A minibinder against small ribosomal subunit protein uS9

The binder covers a stretch of beta sheet near the amino terminus of small ribosomal subunit protein uS9, along with neighbouring loop and helix residues. This surface offers aromatic and aliphatic side chains, an accessible strand backbone and a border of positive charges. All structures and effects described here are computed: each verdict comes from a prediction, with no assay behind it.

Target sequence: MADSKYVYGLGRRKSATARARLFKGKGEITINDKTASDYLDGNKTLLAEVTDPLALVNKQKDYDITIRVSGGGLSGQVDAIKLAIAKALTTEHSDLRSTLKKAEFLKRDPREKERKKYGLRSARKREQYSKR

Starting binder sequence: SKEEIIRALVRKAMARGMSLDELIDFVIEALEAQFREFGGGFDEEEIDDILQEWVLAIQELWFEEEEQQ

In silico complex, binder last:
Amino acid sequence: MADSKYVYGLGRRKSATARARLFKGKGEITINDKTASDYLDGNKTLLAEVTDPLALVNKQKDYDITIRVSGGGLSGQVDAIKLAIAKALTTEHSDLRSTLKKAEFLKRDPREKERKKYGLRSARKREQYSKR
Amino acid sequence: SKEEIIRALVRKAMARGMSLDELIDFVIEALEAQFREFGGGFDEEEIDDILQEWVLAIQELWFEEEEQQ
């Protein structure tokens, strides 16, 4: 059980980094070795935000999720966690990518579009793209 | 190539008794440091996508290596 395969998702927001490991399970979520509720000090708003990507695709009961998060404040950490879960869900179920992207779980910064315009450049050079 | 680099990392990590989680954490931290030092100006979304691609490749090659042993 402890060595079961899992789907890994990485999310970074501001100073926070979240690393989610999704195991087949029954919907238990732990953050830094605590239940999500304990880690978030019972903040129901933040707790609901953590589960939002799963609720959107109706998979809240399909996975047990172990999360390691560091950096930033608690709100930023929750943002990073949501991205990490969304990344993992998209990896396991590529058909969910469009749904998660339209609900903005795969893009967290409202200024992301403006930032790309400002620093317009491809991370992959054109020659690298064309050689695929 | 990236695949050859990751295979070497996986084999070295296994020989040292590292877990898959430890290898992933090590590689991600190293790549993040590299982006800070040499890749200033990278979009955070681009960095996240690149890191995710590396994690998936490490996992894939790790389990492939385990089956061969």

The binder approaches with its second and third helices. Its Ile24 and Val55 rest against target Tyr8, its Ile28 and Leu51 meet target Leu10, and its acidic residues pair with the positive border. Each mutant is compared with the parent, the best design so far, and its substitutions are carried forward only if it is predicted to do better.

With p.Ile24Phe/p.Gln59Asn/p.Phe63Tyr, the complex is predicted to stay about as strong as before. Binder Phe24 keeps the contact with target Tyr8. Binder Asn59 hydrogen-bonds to target Tyr6, which glutamine only grazed, and the ring at 63 moves from target Lys5 to Tyr6. These rearrangements bring no net advantage, and the starting design remains the parent.

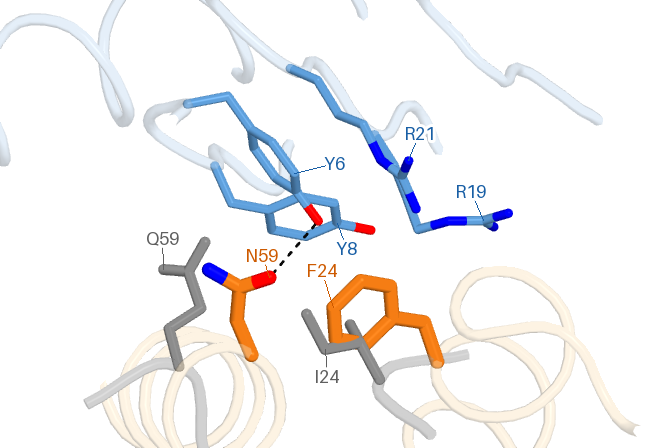
Substitutions p.Ile24Phe/p.Gln59Asn, with old side chains gray, new ones orange, and target Tyr6, Tyr8, Arg19 and Arg21 blue. Each close-up shows one of several predicted models, with close polar atoms joined by dashes; the text counts only contacts that most of the models share.

For p.Asp48Tyr/p.Leu56Thr/p.Phe63Tyr, predicted binding shows a gain, making this the new parent. In the third helix, position 48 trades its salt bridge to target Arg12 for a ring lying against Arg12 and Thr17. Binder Tyr63 adds a hydrogen bond to the target Tyr6 backbone, while the smaller Thr56 nearly loses touch with target Thr91. Broader coverage of the sheet by Tyr48 is a plausible benefit, but the whole binder shifts and no substitution is isolated.

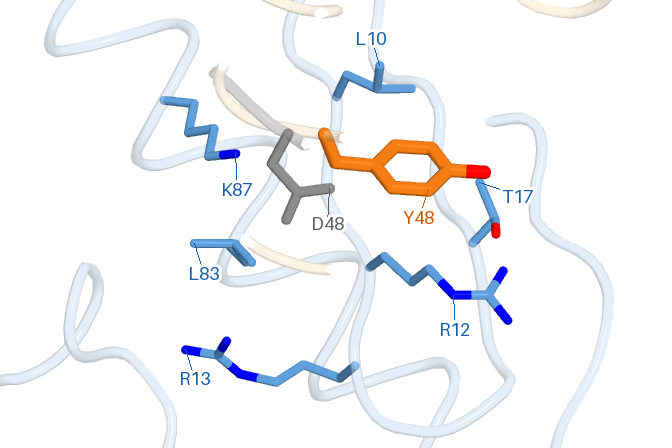
Substitution p.Asp48Tyr among target Leu10, Arg12, Thr17 and Lys87.

Mutant p.Ile5Phe/p.Asp25Glu/p.Glu60Arg has a predicted affinity similar to the parent's and is set aside. In the second helix, the longer Glu25 preserves the salt bridge to target Arg19, suggesting that either acid can reach. Binder positions 5 and 60 make no lasting target contact before or after.

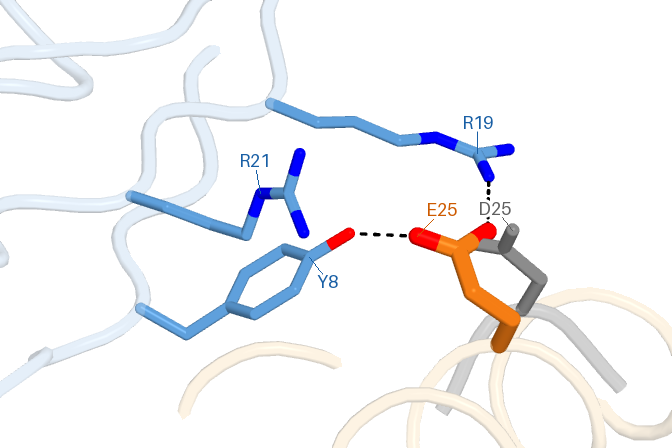
Substitution p.Asp25Glu near target Tyr8, Arg19 and Arg21.

The p.Tyr48Ile/p.Tyr63Pro form is predicted to grip the target far less tightly. It cannot be placed reliably, so any explanation rests on the parent's contacts. Isoleucine lacks the flat ring that covered target Arg12 and Thr17. Proline removes the tyrosine that met target Lys5 and Tyr6, and it tends to disrupt helices. Either could contribute.

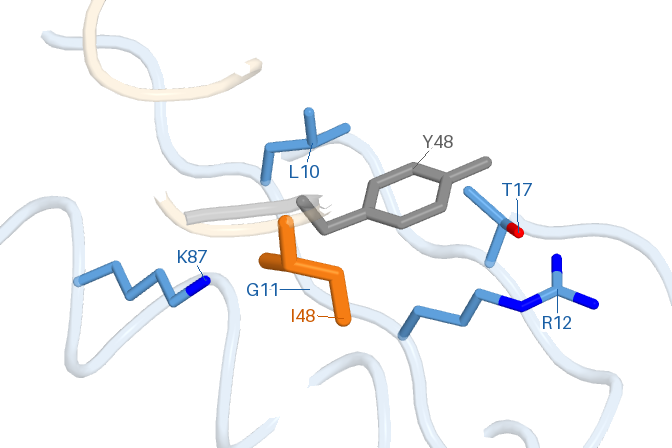
Substitution p.Tyr48Ile laid onto the parent's pose, with target Leu10, Arg12 and Thr17.

In the binding region, p.Ile24Phe/p.Phe42Leu has a roughly neutral influence on predicted binding. Binder Phe24 spans target Tyr6 and Tyr8, where isoleucine reached only Tyr8, while loop residue 42 gives up a glancing contact with target Tyr118. The wider aromatic contact is tolerated, but the parent stays.

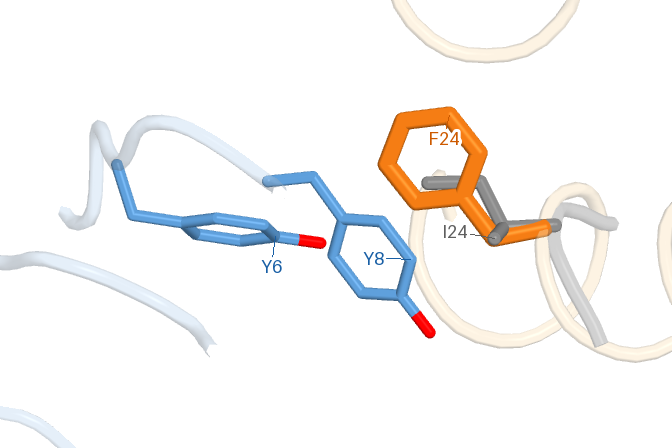
Substitution p.Ile24Phe beside target Tyr6 and Tyr8.

What p.Arg36Phe/p.Glu44Leu/p.Leu51Arg does is sharply reduce predicted binding, leaving no dependable model of the complex. Leucine cannot replace the salt bridge from binder Glu44 to target Arg12. Arginine at 51 would bring charge close to the target's nonpolar Leu10 and positive Arg12. Both are plausible costs, whereas binder Arg36 had no stable target contact to lose.

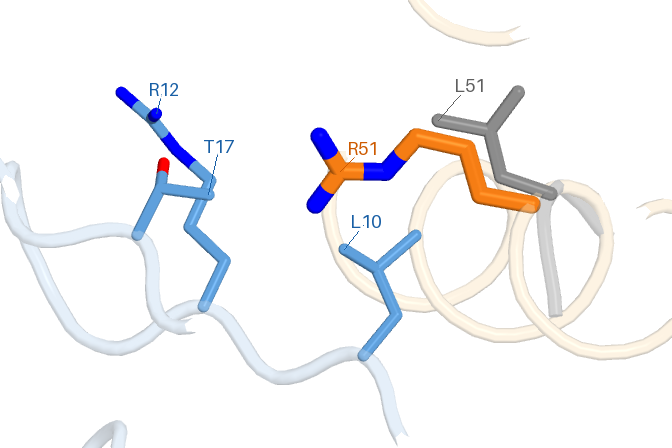
Substitution p.Leu51Arg laid onto the parent's pose, with target Leu10, Arg12 and Thr17.

With p.Phe26Leu/p.Glu32Leu/p.Val55Ile, the modelled complex holds about as well as before. The extra carbon of binder Ile55 extends its contact from target Tyr8 to Leu10, while positions 26 and 32 remain off the interface. Elsewhere, binder Ile24 reaches target Tyr6 and binder Glu29 pairs with target Arg19. Added contacts need not mean a better design, and the parent stands.

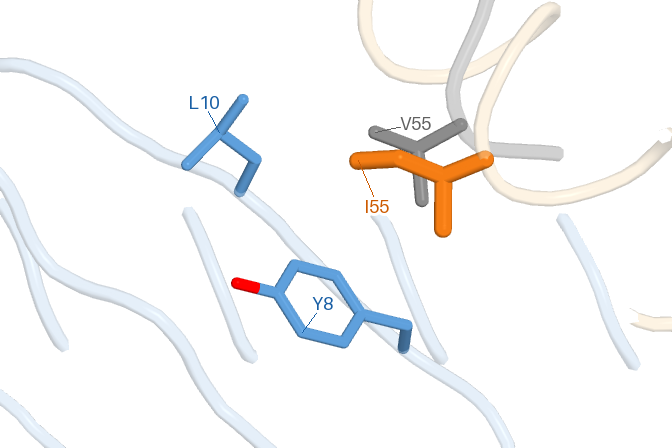
Substitution p.Val55Ile beside target Tyr8 and Leu10.

For p.Tyr48Leu/p.Asp49Gly, predicted binding shows a large loss, and the binder's placement becomes uncertain. The ring at 48 is removed again, along with the acid that paired with target Lys87 and Arg108. Glycine may also loosen the third helix. Both aliphatic replacements of Tyr48 have fared badly, but each came with a helix-destabilizing residue, so the blame cannot be divided.

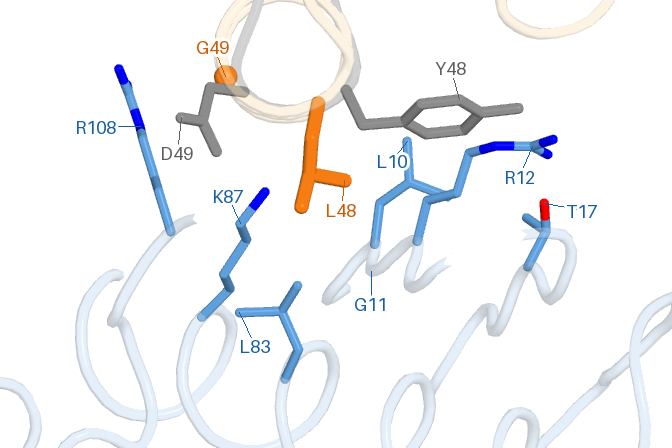
Substitutions p.Tyr48Leu/p.Asp49Gly laid onto the parent's pose, with target Arg12, Thr17, Lys87 and Arg108.

Mutant p.Glu45Asp/p.Val55Trp has a far lower predicted affinity than the parent, and its contacts cannot be trusted. In the parent, Glu45 pairs with target Arg13 and Val55 sits against target Tyr8. Aspartate shortens the acid's reach, and tryptophan may be too bulky for a space that accommodates valine or isoleucine.

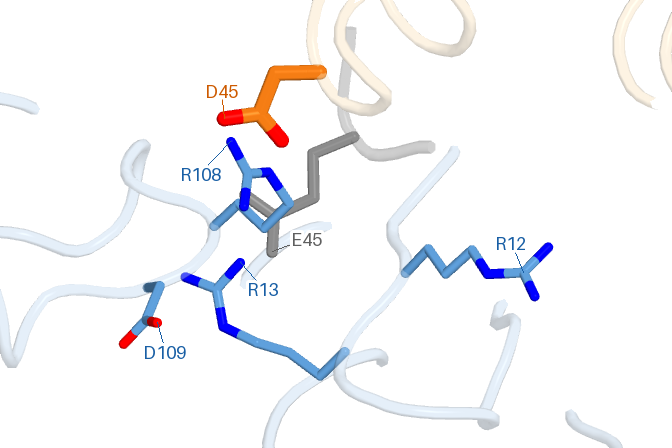
Substitution p.Glu45Asp near target Arg12, Arg13, Arg108 and Asp109.

The p.Ile24Phe/p.Phe42Leu/p.Gln59Asn form is predicted to grip more tightly and becomes the parent. The first two substitutions were neutral together on the same parent, which points to Asn59. Like glutamine, it hydrogen-bonds to the backbone of target Tyr6 and Tyr8, but its shorter side chain may seat the helix better: binder Thr56 now hydrogen-bonds to target Thr91. Asn59 brought no net gain in the first mutant, so its value seems to depend on its surroundings.

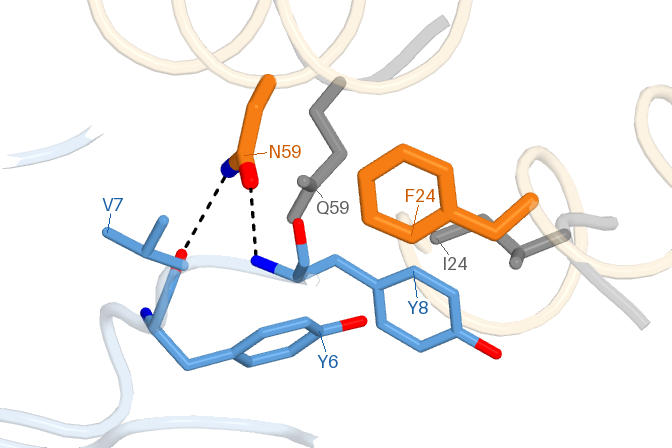
Substitutions p.Ile24Phe/p.Gln59Asn beside target Tyr6, Val7 and Tyr8.

Within the second helix, p.Glu32Leu/p.Ala33Val favors predicted binding, and both substitutions are carried forward. Neither position holds a target contact before or after, although binder Leu51 now settles against target Leu10. An indirect effect on helix packing is possible, but the substituted residues' contacts do not explain the gain.

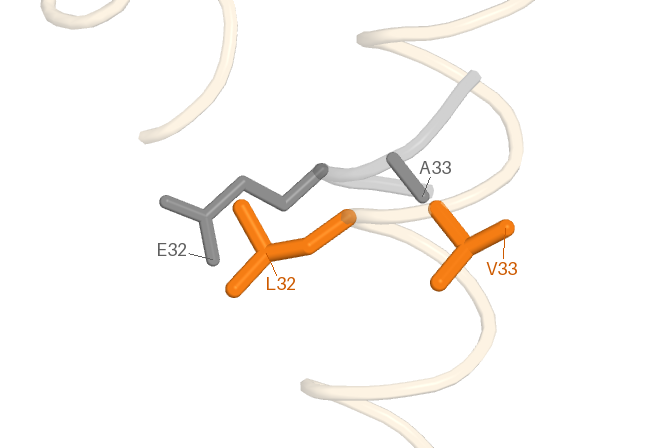
Substitutions p.Glu32Leu/p.Ala33Val, with no target residue close enough to draw.

What p.Asp43Ser/p.Val55Ile does is reduce predicted binding. The binder's loop loses its salt bridge from Asp43 to target Arg115, and Ile55 touches only target Tyr8, where this parent's valine also reaches Leu10. New polar contacts from binder Asp21 and Asp49 do not compensate. Since Ile55 was tolerated earlier, the lost charge is a reasonable suspect, though unproven.

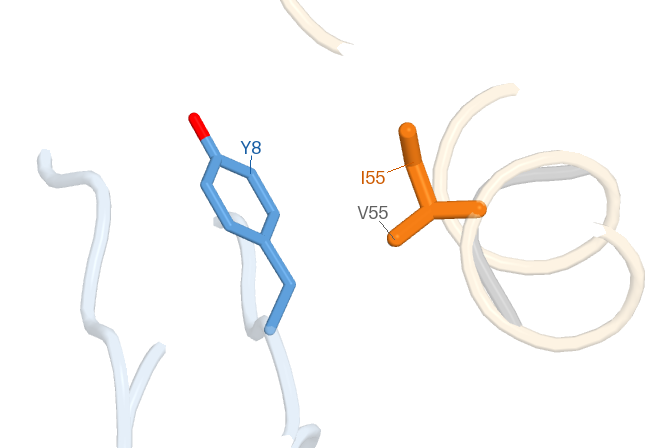
Substitution p.Val55Ile beside target Tyr8, with the parent laid onto the new pose.

Owing to p.Asp43Ser/p.Tyr48Glu/p.Leu51Ile, the complex is predicted to weaken greatly. Binder Glu48 bonds to the backbone of target Arg12 and pairs with Lys87, but gives up tyrosine's coverage of Leu10 and Thr17. The loop's salt bridge disappears again, while binder Ile51 keeps the contact with target Leu10. The binder also shifts, loosening its fit against target Arg19 and Arg12. Even beside positive charges, an acid appears a poor exchange for the ring.

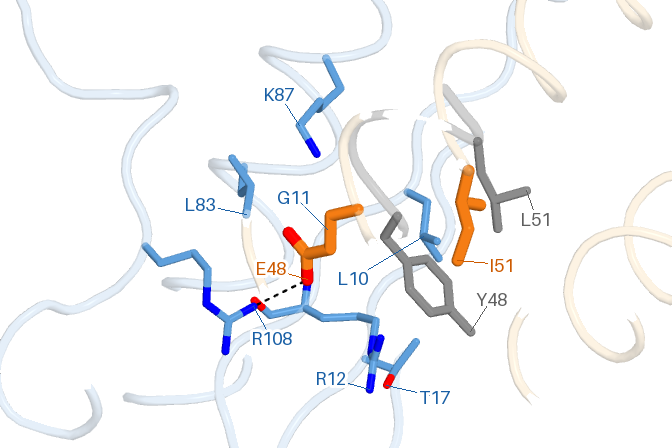
Substitutions p.Tyr48Glu/p.Leu51Ile among target Leu10, Arg12, Thr17 and Lys87.

For p.Glu46Asp/p.Asn59Gln, the predicted result is a large loss of binding. Binder Asp46 gains a salt bridge to target Arg108, but Gln59 bonds only to the backbone of target Tyr8, releasing Tyr6. Binder Glu45 and Tyr48 also lose contacts with target Lys14 and Leu10, respectively. This fits a preference for the shorter amide at 59, although Asp46 may share responsibility.

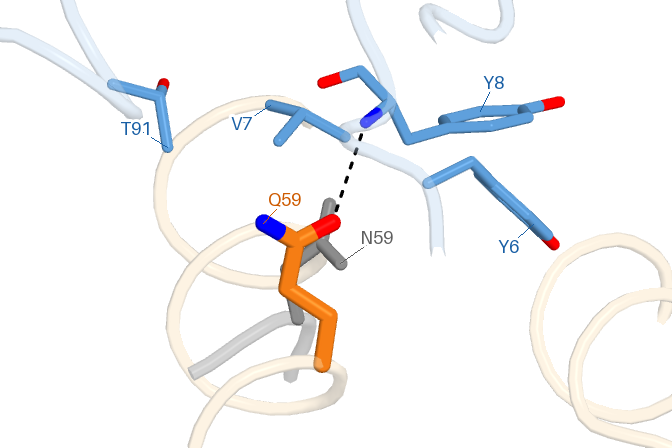
Substitution p.Asn59Gln near target Tyr6, Val7, Tyr8 and Thr91.

Mutant p.Asp21Ser/p.Glu45Asp has a lower predicted affinity than the parent. Binder Ser21 hydrogen-bonds to target Tyr6 and Arg21 but cannot keep the salt bridge to the latter. Binder Asp45 pairs with target Arg12, giving up glutamate's contacts with Arg13 and the Lys14 backbone, and the binder shifts. Lost charge at 21 and lost reach at 45 may both matter.

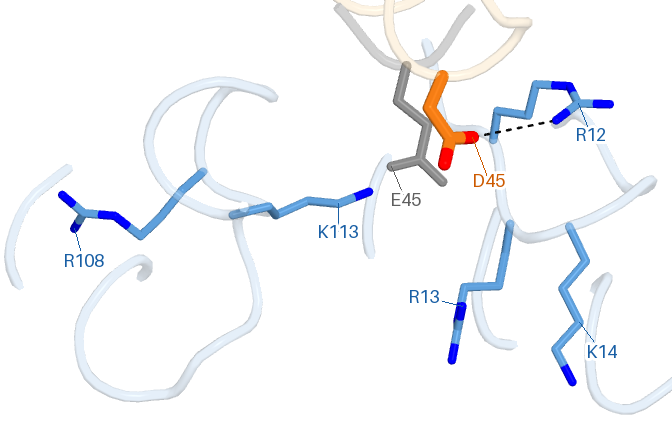
Substitution p.Glu45Asp near target Arg12, Arg13 and Lys14.

The p.Glu22Gln/p.Val33Arg form is expected to grip about as tightly as the parent, which is retained. Neither second-helix position engages the target in either design. Making the binder less negative therefore seems harmless at these sites, even against a positive target.

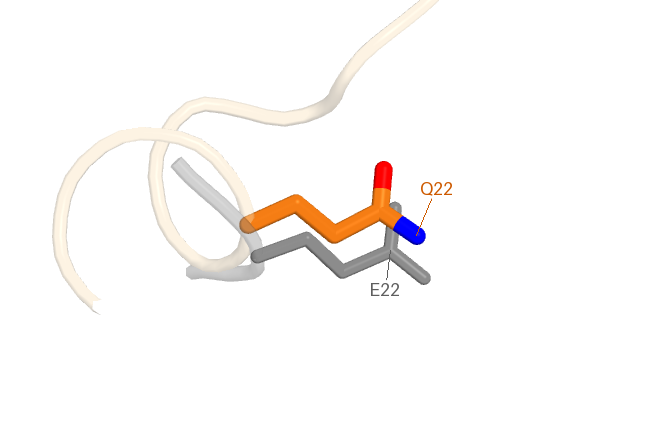
Substitution p.Glu22Gln, with no target residue close enough to draw.

Spread across the three helices, p.Glu4Ala/p.Leu31Gly/p.Val55Ile has a neutral influence on predicted binding and is not kept. Binder positions 4 and 31 lie off the interface, and Ile55 meets target Tyr8 and Leu10 as valine does. Binder Asp21 gains a backbone hydrogen bond to target Tyr6 without evident benefit. Isoleucine again looks acceptable at 55.

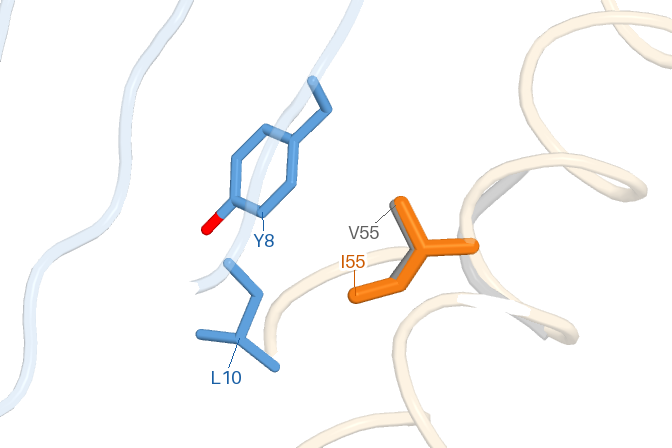
Substitution p.Val55Ile with target Tyr8 and Leu10.

What p.Ile6Val/p.Leu51Ile does is boost predicted binding, and both substitutions are kept. Binder Val6, in the first helix, stays off the target, while Ile51 rests against target Leu10 as leucine did. The binder shifts, and the backbone of its Asp21 bonds to target Tyr6. The different branching at 51 may refine the fit, with its earlier poor showing attributable to the accompanying Ser43 and Glu48, but an indirect role for Val6 remains possible.

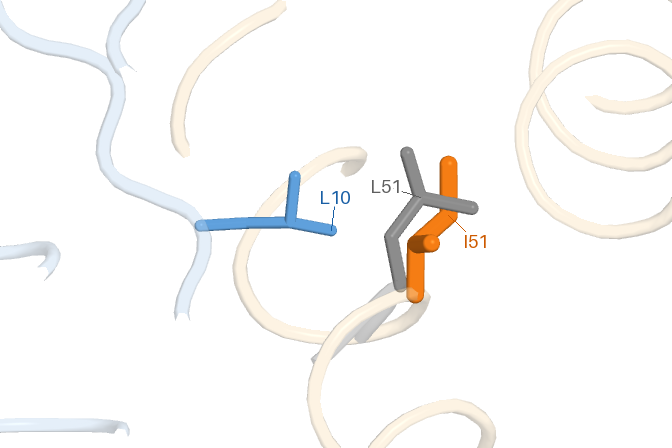
Substitution p.Leu51Ile beside target Leu10.

This last mutant is the best design overall. It has a confidently modelled interface, is predicted to bind far better than the start, and carries p.Ile6Val/p.Ile24Phe/p.Glu32Leu/p.Ala33Val/p.Phe42Leu/p.Asp48Tyr/p.Leu51Ile/p.Leu56Thr/p.Gln59Asn/p.Phe63Tyr.

Final binder sequence: SKEEIVRALVRKAMARGMSLDELFDFVIEALLVQFREFGGGLDEEEIYDIIQEWVTAINELWYEEEEQQ

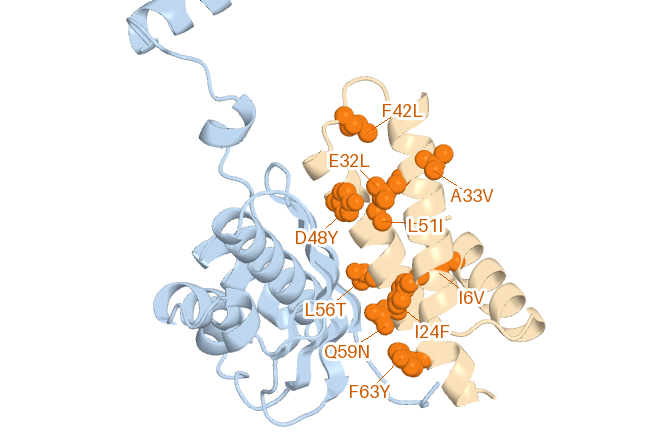
The final complex, with the target pale blue, the binder pale orange and side chains that differ from the start as orange spheres.

The predictions favor a binder that covers target Tyr6, Tyr8 and Leu10 with nonpolar side chains: Leu20, Phe24 and Ile28 from the second helix, and modestly sized Ile51 and Val55 from the third. Tyrosine at binder position 48 extends that cover over target Arg12 and Thr17. Along the target strand, they favor hydrogen bonds to the backbone from binder Gln52, Asn59 and Tyr63, with the short amide preferred at 59 and Thr56 bonding to nearby target Thr91. Around the border, they favor acids at binder positions 21, 44, 46 and 49, facing target Arg21, Arg12, Lys113 and Lys87, respectively, and a glutamate at 45 long enough to reach the target Lys14 backbone.

The changes to avoid, all inferred from combined substitutions, are removing the ring at 48, placing positive charge at 51 or great bulk at 55, neutralizing contacting acids, shortening Glu45, and putting proline or glycine into the third helix.